# Designing a Binder for a Bacterial Truncated Hemoglobin

The target is a group 1 truncated hemoglobin from Minwuia thermotolerans, one of a family of small heme proteins. The surface covered by the binder mixes two characters. One part is greasy, built from target residues such as Y21, F50, L51, W53, V54, L87 and L114. Around it lies a strongly positive rim: R7 on one side, and R67 to R69, R73, R74, R110 and R111 on the other. D56 is a rare negative spot.

Target sequence: MPSMYKRVGGAATVKRIVAEYHEGLSGVPYFSSRFENTDMEELADRHRRFLTWVLDGPAAFDSAEDRRRVAERRLPPEAFDGAMSVLRSVLDRHLGGSADIEHVMRAVQRREPLIVNPDDEDG

The binder is a minibinder of 82 residues folded into three helices. Helix 1 runs past the target's R7, W53 and D56, helix 2 faces the arginines, and helix 3 fills the greasy middle.

Starting binder sequence: EEEEEEEEEEEIARELIRAIKRRLKELRKNFASESDEEQQEFIKEIEEDLDEMEEELKKGGASSSSVIAIAIAIIMLILELL

Predicted complex (target, then binder):
């Protein structure tokens, strides 16, 4: 069987999804401000590599640096809310009408404590 | 027919879930030798959600399109941390 990466449309699909997500996030104040100081080409490349890798495509996402960056991020609640709205929009565009979007958003909401407020912050 | 489309969607959903679980397990193992317990728990909880979704799909309690959407949502959520 072809890899999931090829079944979803390969590089073109991955590029579109990442672009749609970043474009949506640029409409959220927190991310818009963060993007001003971000190499957006490098960010998009990293996200495309991750998505390609997780879909079993021709990419590597196994460097310690790639995974270390995941560990160093935190979001305020309003940024998480904005990201959820963007995520809903992207999913609706690609899966529209046939998916249980409420179930999806509930699963994402359960992850908020790990993304918004890591427990080890006391200061 | 509609039945054939549903069987194809279920197969795609199962393959997507398996691919994501495999990669998340690899990611979690890399954190296991580090002091990144928050990220390990985050990934582990995602793996558990994927297990639940797979079980709901087998029992007919969730549609294939819902399972695919949840899997993609989880991927996009991880992208926020990258």

Structures and outcomes alike were computed, by comparing the interface scores of predicted models, and nothing here was measured. Each design was made from the running best and compared with it.

## 1. D to S at position 36, L to Y at position 82

We scored the variant with D to S at position 36 and L to Y at position 82; the predicted verdict was detrimental. Binder D36, in a loop, had no steady contact with the target. L82, at the chain's end, packed on the target's F50, F61 and V70, while its backbone hydrogen-bonded to R46 and R73. The model could not place the variant reliably. Tyrosine's extra bulk and polar hydroxyl may have suited that greasy spot poorly, but the two changes were not separated. The starting design remained the running best.

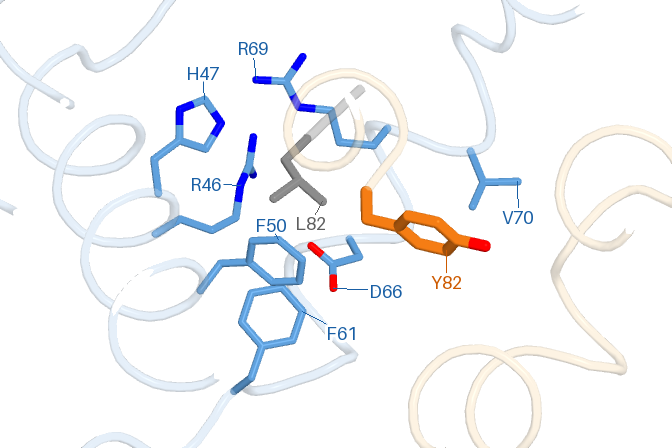
L to Y at position 82, with the old side chain in gray, the new one in orange and target residues including F50, F61 and V70 in blue. The close-ups each come from a single predicted structure, whose polar contacts are dashed; the text follows the consensus of the predictions, so the two can differ.

## 2. D to R at position 49, I to Q at position 75

Flag on D to R at position 49 with I to Q at position 75: a possible affinity loss, by prediction. D49, on helix 2, had formed salt bridges with the target's R110 and R111. I75, on helix 3, had packed on L51 and V54. No trustworthy pose emerged for the pair. Arginine probably repelled the target's arginines, and glutamine put a polar group against greasy neighbors; either could have contributed. The running best was unchanged.

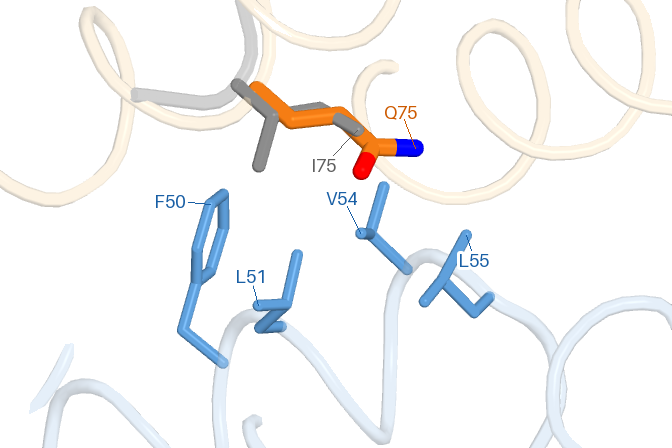
I to Q at position 75, laid onto the earlier design's pose, near target residues F50, L51, V54 and L55.

## 3. R to Y at position 23, E to W at position 26

With R to Y at position 23 and E to W at position 26 adopted, the binder was predicted to bind the target more loosely. On helix 1, R23 had paired with the target's D56, hydrogen-bonded to the backbone of W53, and packed on W53 and V54. E26 had packed on W53. The model gave no dependable placement for the new aromatics. Tyrosine has no positive charge to offer D56, a likely part of the cost. The design was set aside.

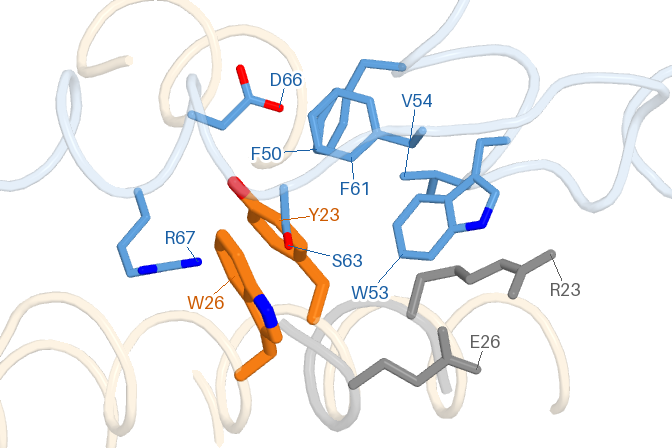
R to Y at position 23 and E to W at position 26, near target residues W53, V54 and F61.

## 4. E to A at position 15, E to G at position 80

Under E to A at position 15 and E to G at position 80, predicted affinity for the target went down. E15, on helix 1, had packed on the target's M4 and formed a salt bridge with R7. E80, on helix 3, had packed on Y21 and hydrogen-bonded to it. The new pose was too uncertain to read. Alanine cannot make a polar link to R7, and glycine has no side chain to lay against Y21, so lost contacts are a plausible reason. The running best stood.

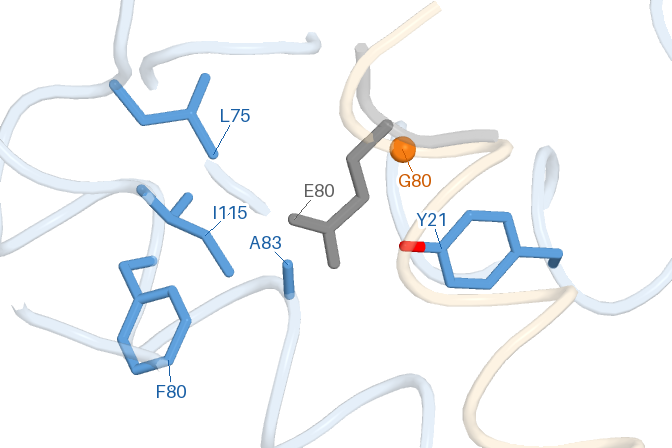
E to G at position 80, near target residues Y21, L75 and A83.

## 5. E to G at position 11, E to S at position 15, A to I at position 19

E to G at position 11, E to S at position 15 and A to I at position 19: a worse binder, by prediction. All three sit on helix 1. E11 had no steady target contact, E15 held the target's M4 and R7, and A19 only grazed V54. The model was unsure where the altered binder sat. Serine is shorter than glutamate and uncharged, so the hold on R7 may have been lost, though any of the three could be to blame. Nothing was carried forward.

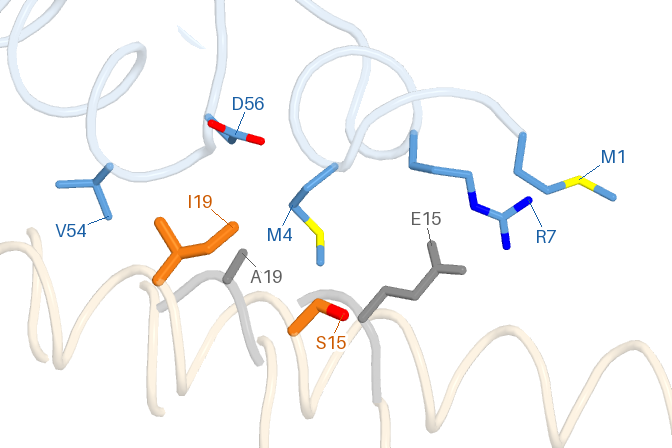
A to I at position 19 and E to S at position 15, near target residues M4, R7 and V54.

## 6. L to I at position 16, E to D at position 34, E to K at position 45

Once L to I at position 16, E to D at position 34 and E to K at position 45 were made, the binder was expected to grip the target more loosely than the running best did. L16 had packed on the target's M4, and E34 had touched nothing steadily. E45, on helix 2, had packed on L114 and formed a salt bridge with R111, with a backbone hydrogen bond to R111 as well. The variant's pose was unreliable. Lysine facing R111 sets positive against positive, the likeliest problem among three unseparated changes. The running best held.

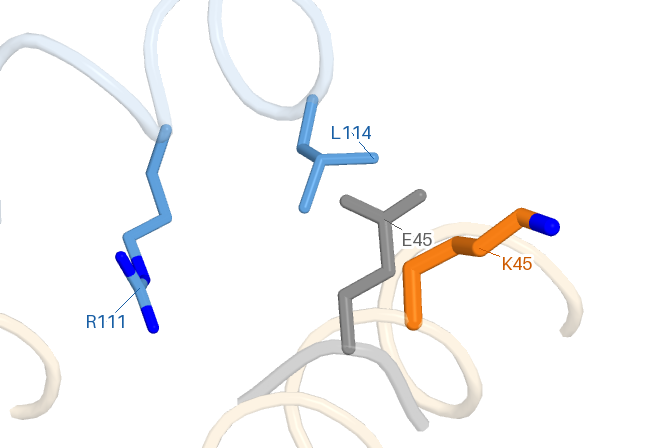
E to K at position 45, near target residues R111 and L114.

## 7. E to Q at position 15, F to Y at position 31, L to F at position 81

We scored the variant with E to Q at position 15, F to Y at position 31 and L to F at position 81; the predicted verdict was inconsequential. Q15 still packed on the target's M4 and traded the salt bridge with R7 for a hydrogen bond. Y31 lost F31's packing on R67 and V70. F81 kept I115 but exchanged V70 for L75. Glutamine's polarity may have preserved enough of the link to R7. The design was not adopted.

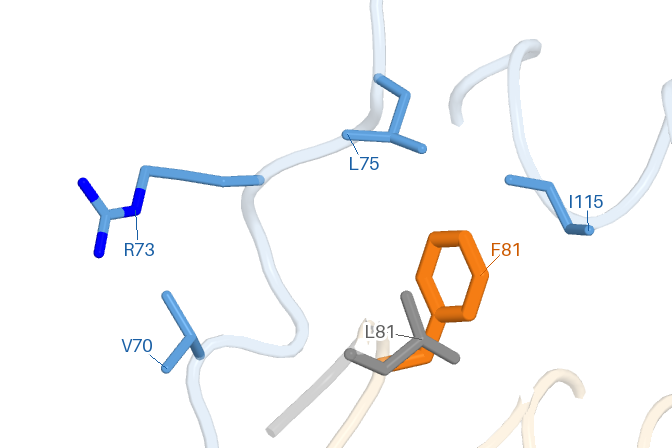
L to F at position 81, near target residues V70, L75 and I115.

## 8. R to K at position 23, E to Q at position 45

Flag on R to K at position 23 with E to Q at position 45: a possible affinity loss, by prediction. R23 had held the target's D56 and W53, and E45 had held R111 and L114. The model settled on no firm pose. Lysine keeps the positive charge and glutamine stays polar, so the contacts do not clearly explain the drop. The running best stayed in place.

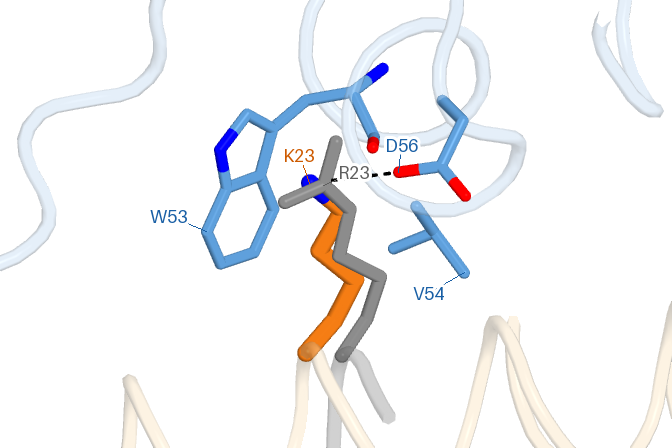
R to K at position 23, near target residues W53, V54 and D56.

## 9. D to N at position 36, L to Y at position 81

With D to N at position 36 and L to Y at position 81 adopted, the binder was predicted to bind the target as before. Position 36 touched nothing steadily in either version. Y81 kept L81's packing on the target's V70 and I115 and added a hydrogen bond to the backbone of L114, while binder Q39 lost its packing on V70. The gain and loss may have roughly offset each other. The running best was kept.

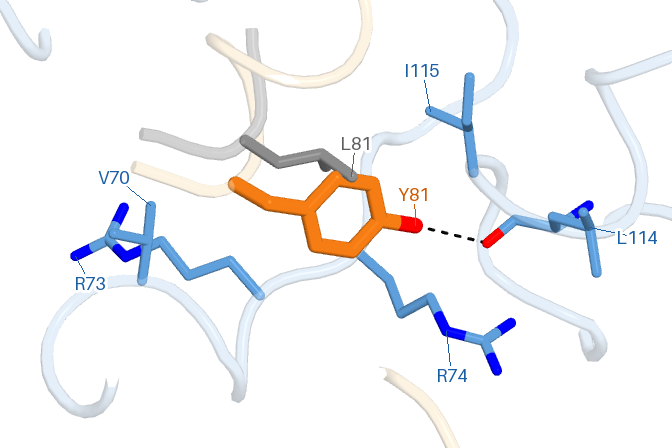
L to Y at position 81, near target residues V70, L114 and I115.

## 10. R to K at position 23, E to F at position 38

Under R to K at position 23 and E to F at position 38, predicted affinity for the target went up. K23 kept the salt bridge with the target's D56 and the packing on W53 and V54, but lost the hydrogen bond to W53's backbone. On helix 2, E38 had made no steady contact; F38 packed on E72, R73 and R74. A broad aromatic ring resting on long side chains is a plausible source of the gain, though the changes were not tested apart. This design became the running best, with both changes carried forward.

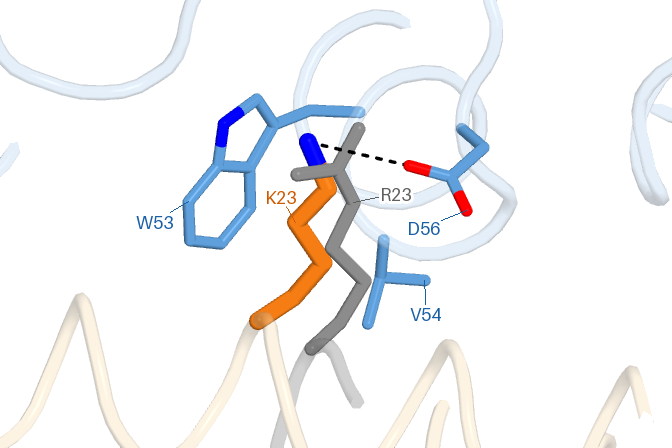
R to K at position 23, near target residues W53, V54 and D56.

## 11. F to V at position 38, E to F at position 45

F to V at position 38 and E to F at position 45: a much worse binder, by prediction. F38 had packed on the target's E72, R73 and R74. E45 had packed on L114 and, in this pose, formed a salt bridge with R74. The variant had no reliable pose. Valine offers less surface than phenylalanine, and phenylalanine at 45 gives up a negative charge among arginines; the two effects cannot be split. The running best from design 10 remained.

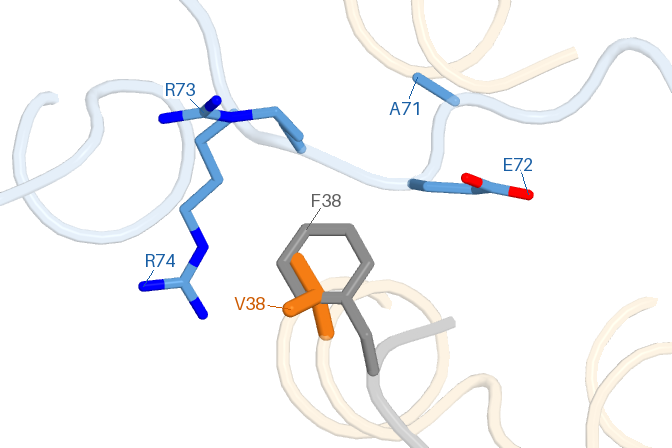
F to V at position 38, laid onto the earlier design's pose, near target residues E72, R73 and R74.

## 12. E to D at position 11, S to T at position 66, I to L at position 78

Once E to D at position 11, S to T at position 66 and I to L at position 78 were made, the binder was expected to grip the target more loosely than the running best did. E11 had only brushed the target's M1, and S66 had only brushed D100 and V104. I78, on helix 3, had packed on F50. All three swaps are chemically mild, and with no firm pose for the variant, the contacts do not explain the loss. It was not carried forward.

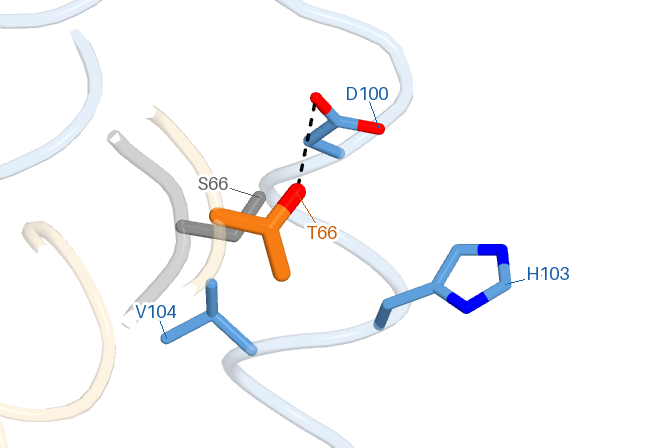
S to T at position 66, near target residues D100, H103 and V104.

## 13. I to R at position 12, L to E at position 27

We scored the variant with I to R at position 12 and L to E at position 27; the predicted verdict was strongly detrimental. On helix 1, I12 had packed on the target's M4 and R7, and L27 on W53. The model lost confidence in the pose. Arginine brings a positive charge toward R7, and glutamate puts a charge where a greasy side chain met W53, so both may have hurt. The running best stood.

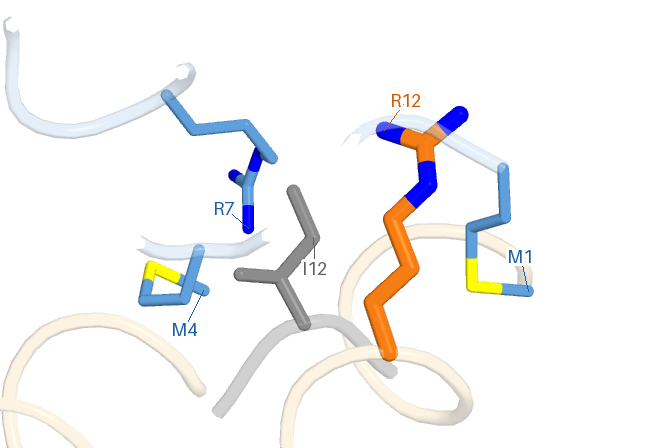
I to R at position 12, near target residues M1, M4 and R7.

## 14. I to M at position 75, E to I at position 80

Flag on I to M at position 75 with E to I at position 80: a possible no-op for affinity, by prediction. M75 kept the target's L51 and V54, swapping F50 for L55. I80 kept Y21, F31 and L75, dropped L25 and gained A83. Greasy side chains found similar greasy company, which probably explains the even result. The running best did not change.

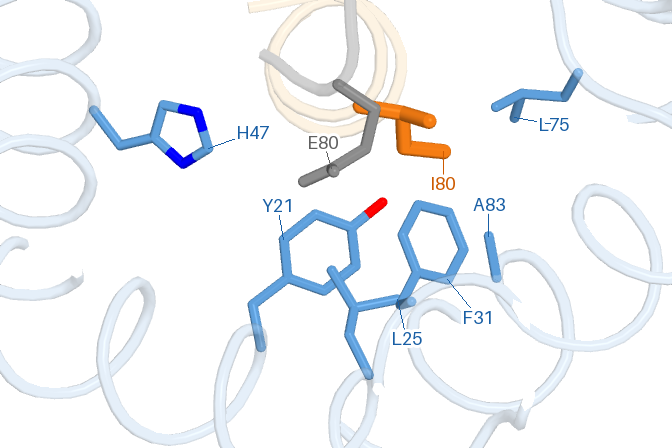
E to I at position 80, near target residues Y21, F31, L75 and A83.

## 15. L to N at position 16, A to R at position 62, I to S at position 70

With L to N at position 16, A to R at position 62 and I to S at position 70 adopted, the binder was predicted to bind the target much more tightly. N16 kept the packing on the target's M4 and added hydrogen bonds to R7 and the backbone of P2. R62, in a loop, packed on H103, which A62 had barely reached. S70 gave up I70's packing on V104 and A107. Asparagine's polar group probably suited this spot beside R7, but the three changes were never separated. All three were carried forward in the new running best.

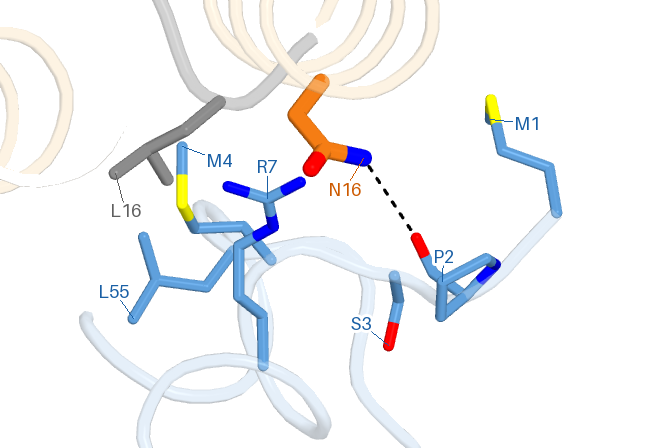
L to N at position 16, near target residues P2, M4 and R7.

## 16. E to Q at position 45, L to F at position 81

Under E to Q at position 45 and L to F at position 81, predicted affinity for the target held steady. Q45 replaced the salt bridge with the target's R111 by a hydrogen bond and still packed on L114. F81 packed on R73, where L81 had only brushed R68 and V70. Glutamine stayed polar enough to keep R111 as a partner, which may be why little changed. The running best from design 15 remained.

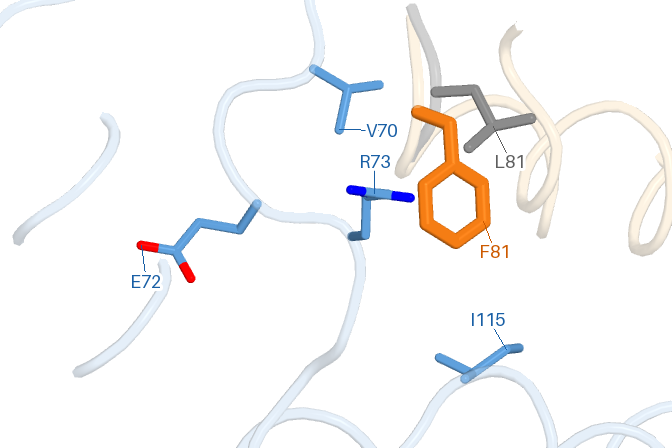
L to F at position 81, near target residues V70, R73 and I115.

## 17. I to A at position 20, E to Q at position 45

I to A at position 20 and E to Q at position 45: a much worse binder, by prediction. I20, on helix 1, had packed on the target's M4, V54 and L55; A20 only grazed M4. Q45 kept L114 and met R111 through a backbone hydrogen bond. N16 also lost its hydrogen bonds to P2 and R7. Since E to Q at 45 had been neutral alongside another change, suspicion falls on alanine's small size, without proof. The running best stayed.

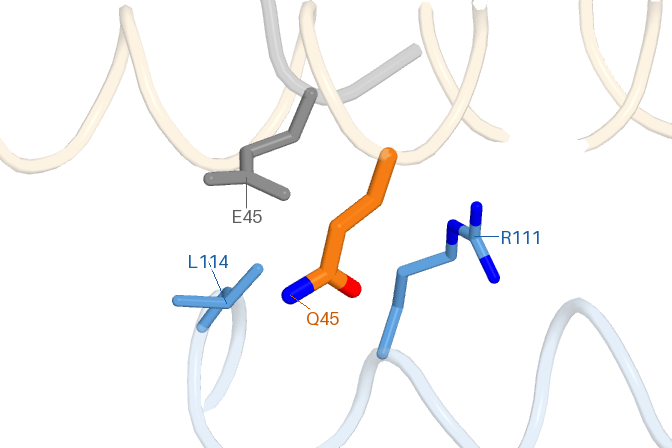
E to Q at position 45, near target residues R111 and L114.

## 18. L to R at position 79, E to Q at position 80

Once L to R at position 79 and E to Q at position 80 were made, the binder was expected to grip the target far more loosely than the running best did. L79, on helix 3, had packed on the target's Y21, H47 and F50; R79 barely reached F50. Q80 lost E80's packing on F31. The whole pose shifted, and N16's hydrogen bonds to P2 and R7 disappeared. A charged side chain in a largely greasy pocket is the likely trouble, though the pair was tested together. Neither change was kept.

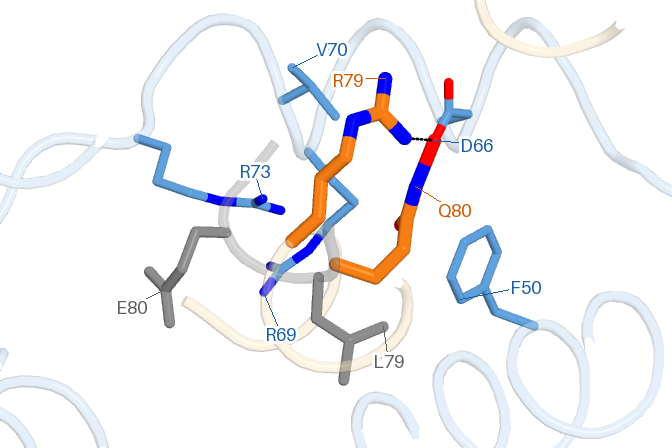
L to R at position 79 and E to Q at position 80, with the old binder laid onto the new pose, near target residues F50, V70 and R73.

## 19. E to Q at position 41, I to L at position 78, L to F at position 81

We scored the variant with E to Q at position 41, I to L at position 78 and L to F at position 81; the predicted verdict was inconsequential. Position 41 had no steady contact before or after. L78 packed on the target's F50 just as I78 had, and F81 moved onto R73. Isoleucine and leucine are alike in size and greasiness, which fits the even result. The running best was left as it was.

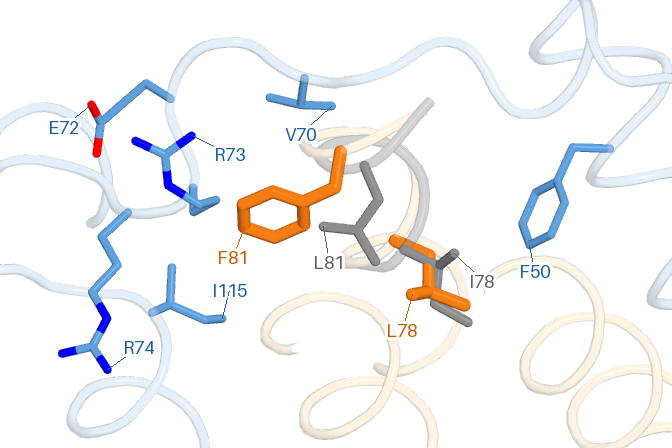
L to F at position 81 and I to L at position 78, near target residues F50, V70 and R73.

## What this target wants from a binder

The best design overall was the one from design 15. It differs from the start by R to K at 23, E to F at 38, L to N at 16, A to R at 62 and I to S at 70, and its predicted binding was far stronger than the start's.

Final binder sequence: EEEEEEEEEEEIARENIRAIKRKLKELRKNFASESDEFQQEFIKEIEEDLDEMEEELKKGGRSSSSVIASAIAIIMLILELL

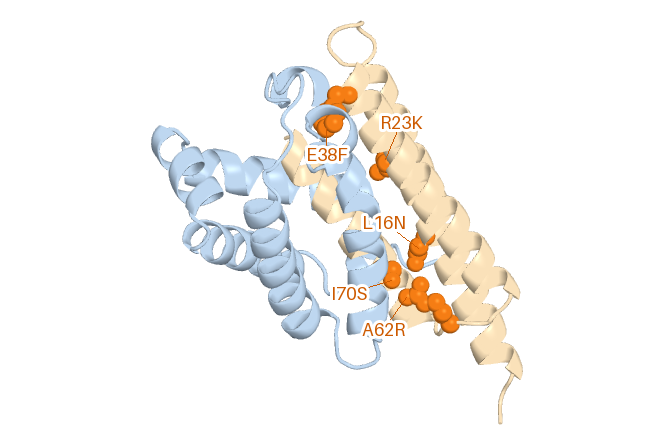
The whole final complex, with the target in pale blue, the binder in pale orange and the side chains that differ from the start as orange spheres.

For the greasy middle of the target, the predictions favor greasy side chains at binder positions 20, 75, 78 and 79, facing M4, F50, V54 and their neighbors. Methionine at 75 and leucine at 78 were each tolerated in some company, while designs with alanine at 20, glutamine at 75 or arginine at 79 all fared worse. Positions 12 and 27 look similar, though their charged replacements were tested only together.

Near the positive rim, the predictions favor polar or negative side chains. Glutamate at 45 and aspartate at 49 pair with the target's R111. Glutamine at 45 was sometimes harmless, but lysine there and arginine at 49 appeared only in losing designs. Position 15 seems to want a side chain that can reach R7, either glutamate or glutamine. Asparagine at 16 also engages R7, and phenylalanine at 38 rests on E72 and R74; both arrived in improved designs alongside other changes, so their own shares are unknown. Opposite D56, position 23 favors a positive charge, with lysine working in the best design.

Position 81 is forgiving: leucine, phenylalanine and tyrosine came out about even. The things to avoid, as far as these predictions go, are positive charges aimed at the target's arginines, charges buried against its greasy patch, and small side chains where a larger one fills space.